# Designing a minibinder against an alphaproteobacterial chemotaxis protein

Target, a chemotaxis protein from Alphaproteobacteria: MTLTPQTATNRIIRELCESETELDRTLARSASLLATIAQSRVDAGASFADGQVAIMRLVRSISSLTDARADLARTHGELRRIGEERADVILPHESTGSLEAIDSDLAAQAA

Starting binder: SSSEEDEEISDEFMKEILKYAKKNAALFKEQIEEMEDLDDDDRESLAKVINLVFEAQKLAVKLEGKQAGNENAEEYAEEIEEEYDEVLEELRS

Backbone model:
């Protein structure tokens, strides 16, 4: 079965939302890991210096994940903008263009 | 080595965590501005993630200060809390 424009658009939105969700889960788990490592160092009586490098690398990792999340949000916004722009472009052609093109774009937009 | 050396080492460590807390705050504010159509469920999910990130960073600073005997830890933790409060204010506006 061949994918329609509506089906392709729905797949893109689903995969984007799934990516945002998984990124948030990873970020939350990384934050929880940071808290666990910090507490374990105190509870285990580890020397002051032994865990600092690991904690700092995890802090940097959390910042990198936060940065990636910002870019994913920008991706979401750009895809929304493209969808709206296509609808706007087709409307001007209605005065001199084909109704067939308008119907095709409206079906894709509704998917 | 002296307790002053340990305090200097812990100060640099906590300053670095604060630096990343400020970077994260800026990044979260940018995300909130780009997600102006955020519904209530997405807003709540984002708030939970933001809270976990800042609480973990604050905890890391507080525990480091306790371990190293560094009294400045309370000031660093307070600055992290201020960054978190700014992000929450942005989320609510």
């Amino acid at each position: 079965m061949t994918l329609t424009p509506q089906t392709a658009t729905n797949r893109i939105i689903r995969e984007l939302c799934e990516s945002e969700t998984e990124l948030d889960r990873t970020l939350a788990r990384s934050a929880s890991l940071l808290a666990t490592i910090a507490q374990s160092r105190v509870d285990a009586g580890a020397s002051f210096a032994d865990g600092q490098v690991a904690i700092m690398r995890l802090v940097r990792s959390i910042s990198s994940l936060t940065d990636a999340r910002a870019d994913l949000a920008r991706t979401h916004g750009e895809l929304r903008r493209i969808g709206e722009e296509r609808a706007d472009v087709i409307l001007p052609h209605e005065s001199t263009g084909s109704l067939e093109a308008i119907d095709s774009d409206l079906a894709a937009q509704a998917a | 080595s002296s307790s002053e050396e340990d305090e200097e080492i812990s100060d640099e460590f906590m300053k670095e965590i604060l630096k990343y807390a400020k970077k994260n705050a800026a990044l979260f504010k940018e995300q909130i501005e780009e997600m102006e159509d955020l519904d209530d469920d997405d807003r709540e999910s984002l708030a939970k993630v933001i809270n976990l990130v800042f609480e973990a960073q604050k905890l890391a600073v507080k525990l480091e200060g306790k371990q190293a005997g560094n009294e400045n830890a309370e000031e660093y933790a307070e600055e992290i809390e201020e960054e978190y409060d700014e992000v929450l204010e942005e989320l609510r506006s």

Every structure and every effect on binding described here is computed, not measured.

## The binder's two helices

Round 1. Binder F28 rests on target T66, binder A56 on target A31 and L34, and binder L63 on target A38, Q39 and V42. Could F28M, A56F and L63I cost the binder some of its grip?

Prediction: Yes, the modelled grip loosens sharply, and the starting design stays. The variant cannot be placed reliably on the target. Phenylalanine may be too large for the space at position 56, though any of the changes could be responsible.

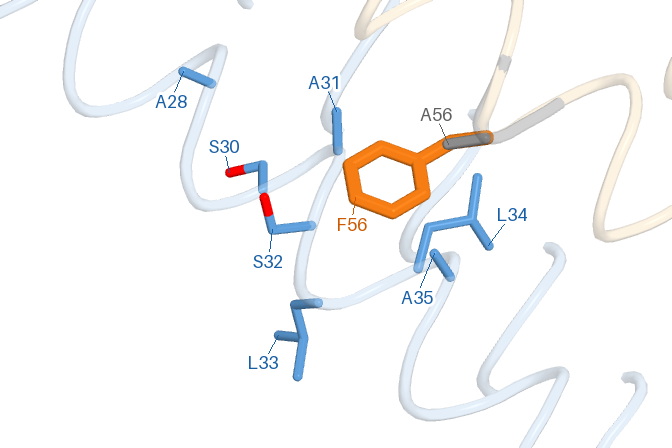
A56F laid onto the earlier pose near target A31, L34 and A35, with the old side chain gray, the new one orange and target residues blue. Each close-up shows one of several predicted models, with close polar atoms joined by dashes; the text goes by what most predictions agree on, which may be fewer bonds.

Round 2. Binder V49, on helix 2, touches target D24 and L27. What is the verdict on V49L: tighter, looser or the same?

Prediction: Tighter, and the change is kept. Leucine holds the old contacts and also reaches target A28 and R69. Its extra carbon probably fills space that valine leaves open.

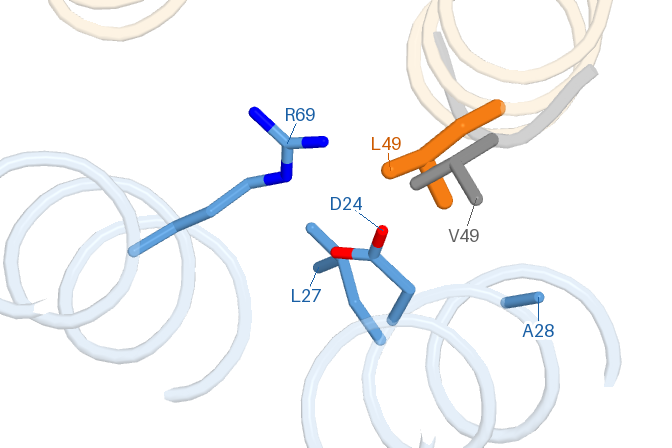
V49L beside target D24, L27, A28 and R69.

Round 3. Binder L49 lies against target D24, L27, A28 and R69. Does an L49Q variant at least match the best design so far?

Prediction: No, it falls far short, so leucine stays. Glutamine hydrogen-bonds to the backbone of target D24 but gives up A28 and R69, while binder Q31 loses its hydrogen bonds to target T66 and R69. In this setting, the new bond apparently cannot repay those losses.

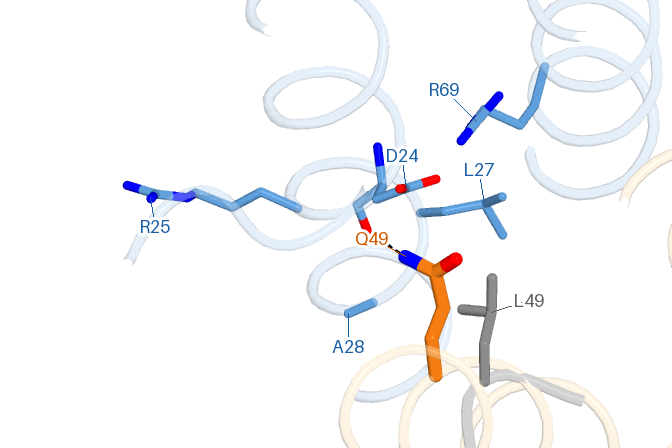
L49Q with target D24, L27, A28 and R69.

Round 4. On helix 1, binder N24 hydrogen-bonds to target S63, and binder F28 touches target T66. Binder Q31 bonds to target R69 and the backbone of T66. Should N24L, F28Q and Q31D be carried forward?

Prediction: No, they seem to undermine binding severely. No dependable model of the complex emerges. Aspartate may be too short to keep glutamine's bonds, and position 28 loses a nonpolar ring, but these effects cannot be separated.

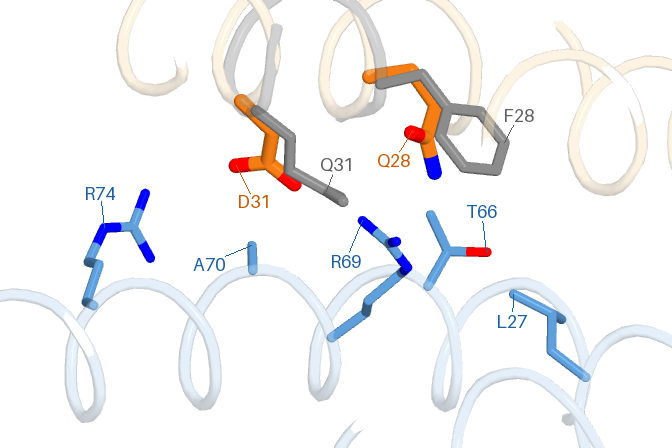
Q31D and F28Q laid onto the earlier pose near target L27, T66, R69 and A70.

## The ends of the interface

Round 5. Binder L27 touches target T66 and D67, binder D42 has no lasting partner, and binder Q67 only grazes target R41 and V42. Are L27S, D42E and Q67L together enhancing, neutral or detrimental?

Prediction: Enhancing, and all three are kept. Binder S27 hydrogen-bonds to target D67, binder E42 reaches target E94, and binder L67 settles against target R41, V42 and F48. Leucine suits that largely nonpolar patch, although the gain belongs to the set.

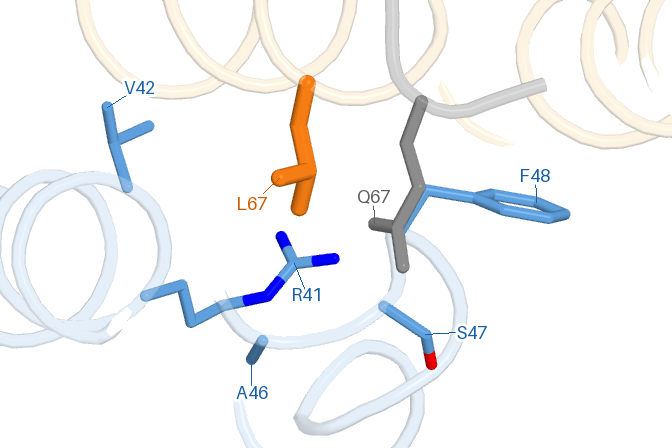
Q67L beside target R41, V42 and F48.

Round 6. Binder E30 forms a salt bridge with target R74, while binder L38 sits in a loop without steady target contact. Binder E64 pairs with target R41 and hydrogen-bonds to Q52. How does predicted affinity respond to E30K, L38M and E64A?

Prediction: It holds about steady, and the changes are not adopted. Binder K30 puts a positive charge near target R74, binder M38 finds no partner, and binder A64 touches target F48. Both salt bridges appear dispensable here, perhaps because water competes for the charges.

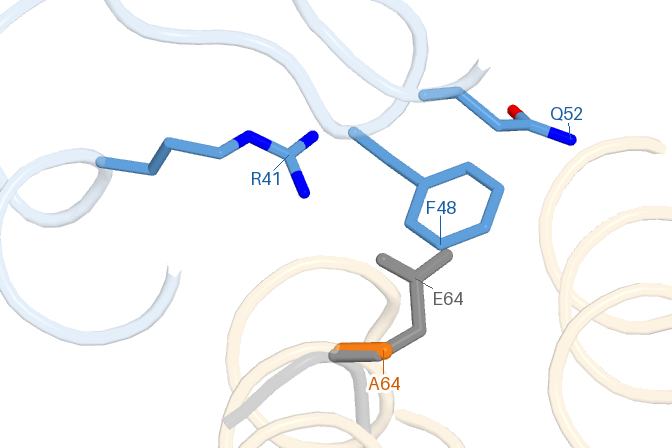
E64A with target R41, F48 and Q52.

Round 7. Binder E42 touches target E94; binder L49 meets target D24, L27, A28 and R69; and binder L67 covers target R41, V42 and F48. Could E42D, L49S and L67Q weaken the binder's hold?

Prediction: Yes, the computed hold is far weaker, and the changes are dropped. Binder D42 loses its partner, S49 makes only a hydrogen bond to the backbone of target D24, and binder Q67 just skims target R41 and V42. Lost nonpolar packing at both leucine sites is a likely cause.

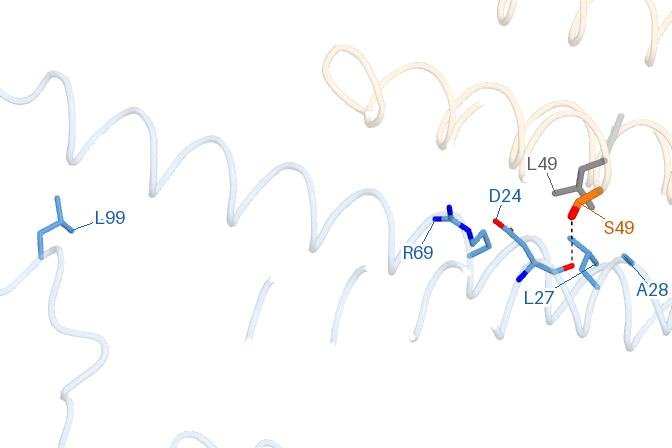
L49S near target D24, L27, A28 and R69.

Round 8. Binder F13 lies on target Q52, I55 and M56, binder L46 brushes target R69, and binder E64 bonds to target R41 and Q52. With F13M, L46V and E64R, is binding expected to be tighter, looser or the same?

Prediction: Much looser, so none is kept. The variant has no trustworthy placement from which to read contacts. Losing the aromatic ring may matter, and binder R64 could repel target R41, a harsher change than the alanine tolerated in round 6.

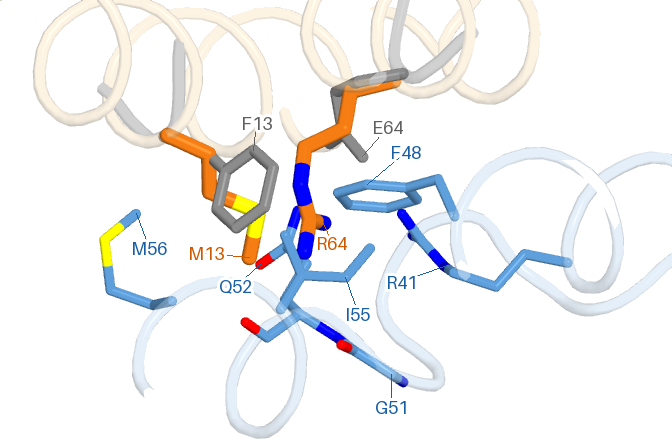
E64R and F13M laid onto the earlier pose near target R41, Q52, I55 and M56.

Round 9. Binder D6 touches target F48, binder E34 pairs with target R74, and binder K48 touches target D103. Is a variant with D6E, E34D and K48R at least as good as the best design so far?

Prediction: Yes, it roughly matches that design, without replacing it. Binder E6 still meets target F48 and binder D34 keeps the salt bridge, while R48 has no stable partner. Each change preserves charge, and side-chain length seems to matter little here.

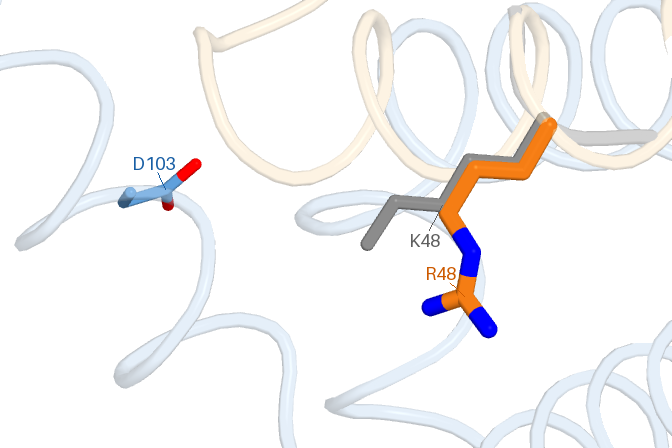
K48R with target D103.

## Along the target's helices

Round 10. Binder I17 lightly touches target M56 and V59, binder Y20 lies across target V59, R60 and S63, and binder A56 faces target A31 and L34. Should I17N, Y20F and A56S join the design?

Prediction: No, they appear to weaken binding greatly. Binder N17 remains marginal, F20 adds target M56, and binder S56 bonds to the backbone of target A31 but leaves L34. Nearby, binder V53 and L59 lose target I62 and A35, respectively. A hydroxyl at position 56 may disturb close packing, or losing I17 may unsettle the binder's own fold.

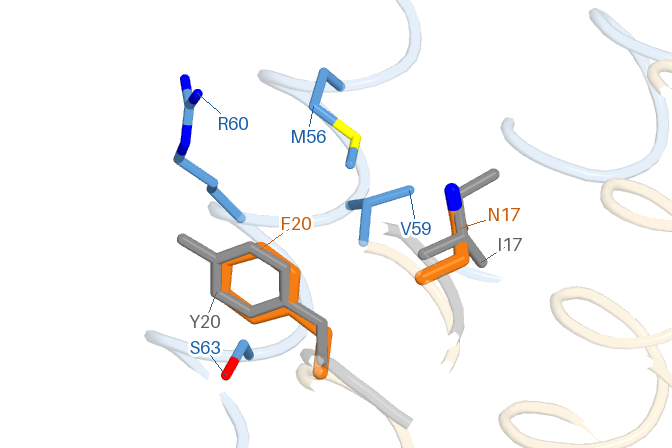
Y20F and I17N with target M56, V59, R60 and S63.

Round 11. Binder E34 pairs with target R74, binder K48 touches target D103, and binder L67 covers target R41, V42 and F48. How would you classify E34S, K48R and L67I: enhancing, neutral or detrimental?

Prediction: Neutral, so the best design so far stands. Binder S34 and R48 make no lasting target contact, and I67 keeps target R41 and V42 but not F48. Another branched nonpolar residue seems adequate at 67, and the salt bridge at 34 looks optional.

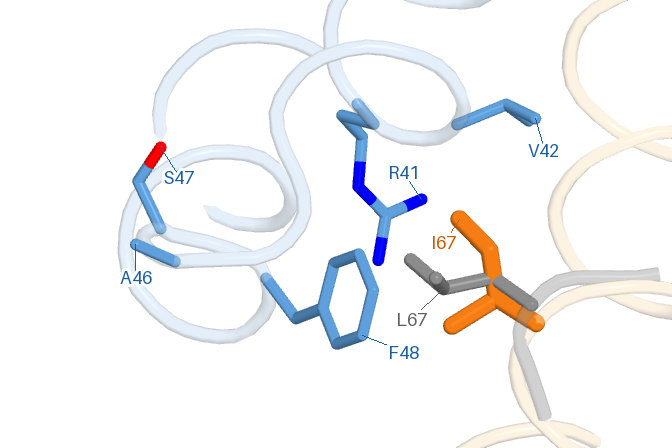
L67I beside target R41, V42 and F48.

Round 12. Binder Y20 rests on target V59, R60 and S63, and binder N24 hydrogen-bonds to that same serine. Binder L63 touches target A38, Q39 and V42. What happens to predicted affinity with Y20E, N24I and L63S?

Prediction: It rises, and all three changes are kept. Binder E20 takes over the hydrogen bond to target S63 while still touching V59 and R60. Binder I24 packs against target S63 and T66, and the binder's new S63 retains only target A38.

Elsewhere, binder E16 gains a salt bridge to target R60, and binder S27 and F28 gain target T66 and L27, respectively. Binder Q31 loses its hydrogen bonds, and L49 no longer reaches target R69. A closer fit along helix 1 may outweigh the losses, but no single change can be credited.

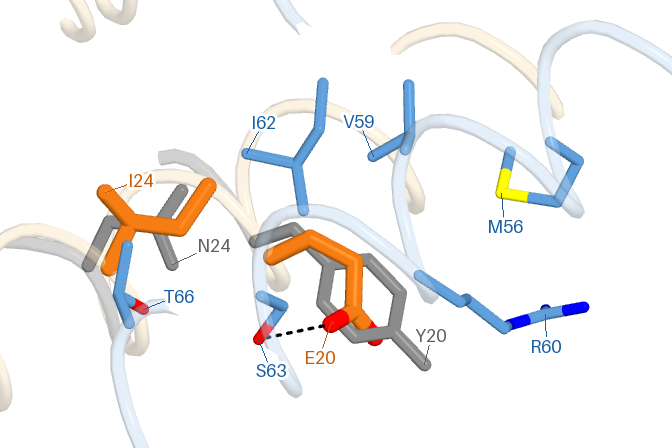
Y20E and N24I with target V59, R60, S63 and T66.

Round 13. Binder E20 bonds to target S63 and touches V59 and R60. Binder L59 lies on target A35 and A38, and binder A68 on target F48. Could E20Q, L59D and A68L loosen the grip?

Prediction: No, the modelled grip stays much as before, and the changes are left out. Binder Q20 keeps the same contacts, D59 only grazes the alanines, and L68 still meets target F48. Binder Q31 regains its hydrogen bonds as nearby packing shifts. Position 20 does not appear to need a negative charge.

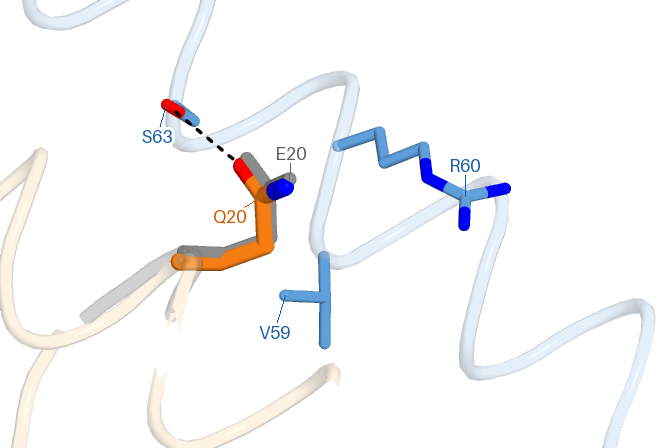
E20Q beside target V59, R60 and S63.

## Around the binder's polar side chains

Round 14. Binder Q31 touches target R69 and A70, binder L49 meets target D24, L27 and A28, and binder E64 bonds to target R41 and Q52. What is your verdict on Q31R, L49Q and E64D: tighter, looser or the same?

Prediction: About the same, and they are not carried forward. Binder R31 forms a salt bridge with target D24, despite lying near the positive R69. Binder Q49 bonds to target D24 and touches L27, while binder D64 keeps both polar links. L49Q alone is very costly in round 3, so the new salt bridge may compensate, or leucine may matter less once it no longer reaches target R69.

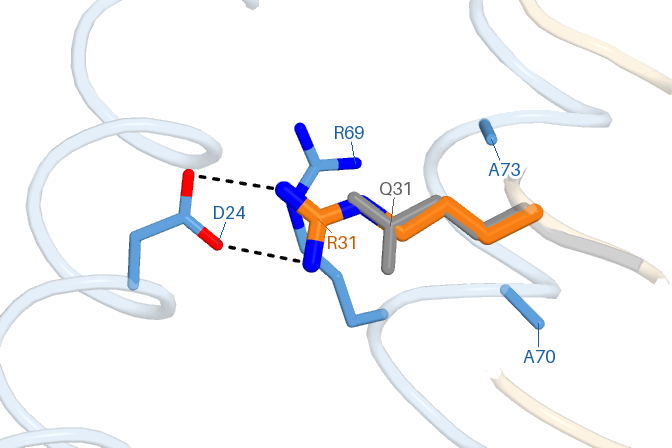
Q31R with target D24, R69, A70 and A73.

Round 15. Binder E20 touches target V59 and R60 and hydrogen-bonds to S63. Does E20W clear the bar set by the best design so far?

Prediction: Yes, it comes out about level, though glutamate stays. Tryptophan lies across the same residues without the hydrogen bond. Binder E16 loses its salt bridge, while binder Q31 regains its hydrogen bonds and E34 pairs with target R74. These trades may cancel.

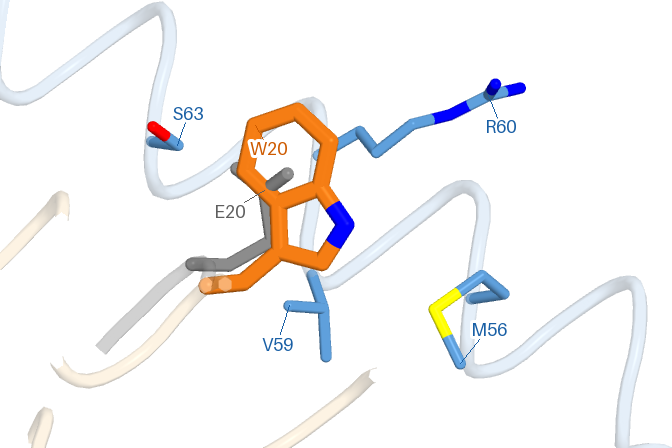
E20W near target M56, V59, R60 and S63.

Round 16. Binder D6, near the start of helix 1, touches F48 in a target loop. Should D6I go into the design?

Prediction: It is optional, since binding seems unaffected, and aspartate is retained. Isoleucine also touches target F48, and binder Q31 recovers its hydrogen bonds as packing shifts along helix 1. Extra nonpolar surface at this edge apparently adds little.

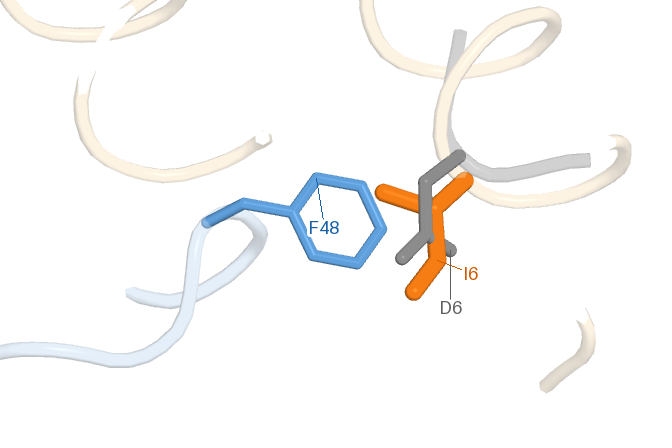
D6I beside target F48.

## What this target wants from a binder

The best design overall comes from round 12 and carries Y20E, N24I, L27S, D42E, V49L, L63S and Q67L. It is predicted to bind far better than the start, and its interface is modelled with confidence.

Final binder: SSSEEDEEISDEFMKEILKEAKKIAASFKEQIEEMEDLDDDERESLAKLINLVFEAQKLAVKSEGKLAGNENAEEYAEEIEEEYDEVLEELRS

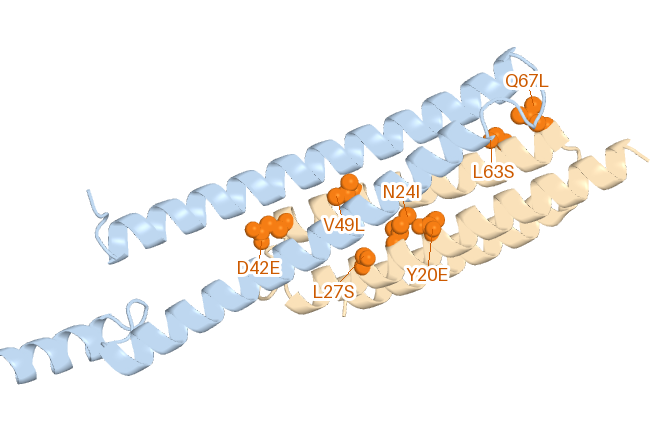
The whole final complex, with the target pale blue, the binder pale orange and side chains that differ from the start as orange spheres.

On binder helix 2, the predictions favor leucine at 49, against target D24, L27 and A28, the only gain traced to a single change. They also favor leucine or isoleucine at 67, beside target R41 and V42. Alanine is the safest choice at 56, facing target A31 and L34, although its replacements appear only alongside other changes.

On binder helix 1, they support keeping F13 against target I55 and M56, and keeping binder F28 against target L27 and T66, again on evidence from combined changes. Binder E20 and I24 suit the surface around target S63, and position 20 also accepts glutamine or tryptophan. Binder positions 6, 30, 34 and 48 look permissive, and several salt bridges can go at little predicted cost.

The predictions argue against a polar residue at 49 unless its surroundings compensate. Less directly, they warn against bulk or a hydroxyl at 56, aspartate at 31, and arginine at 64 opposite target R41. Overall, they favor well-fitted nonpolar side chains against the target's helices, with room for variety among the charged residues around them.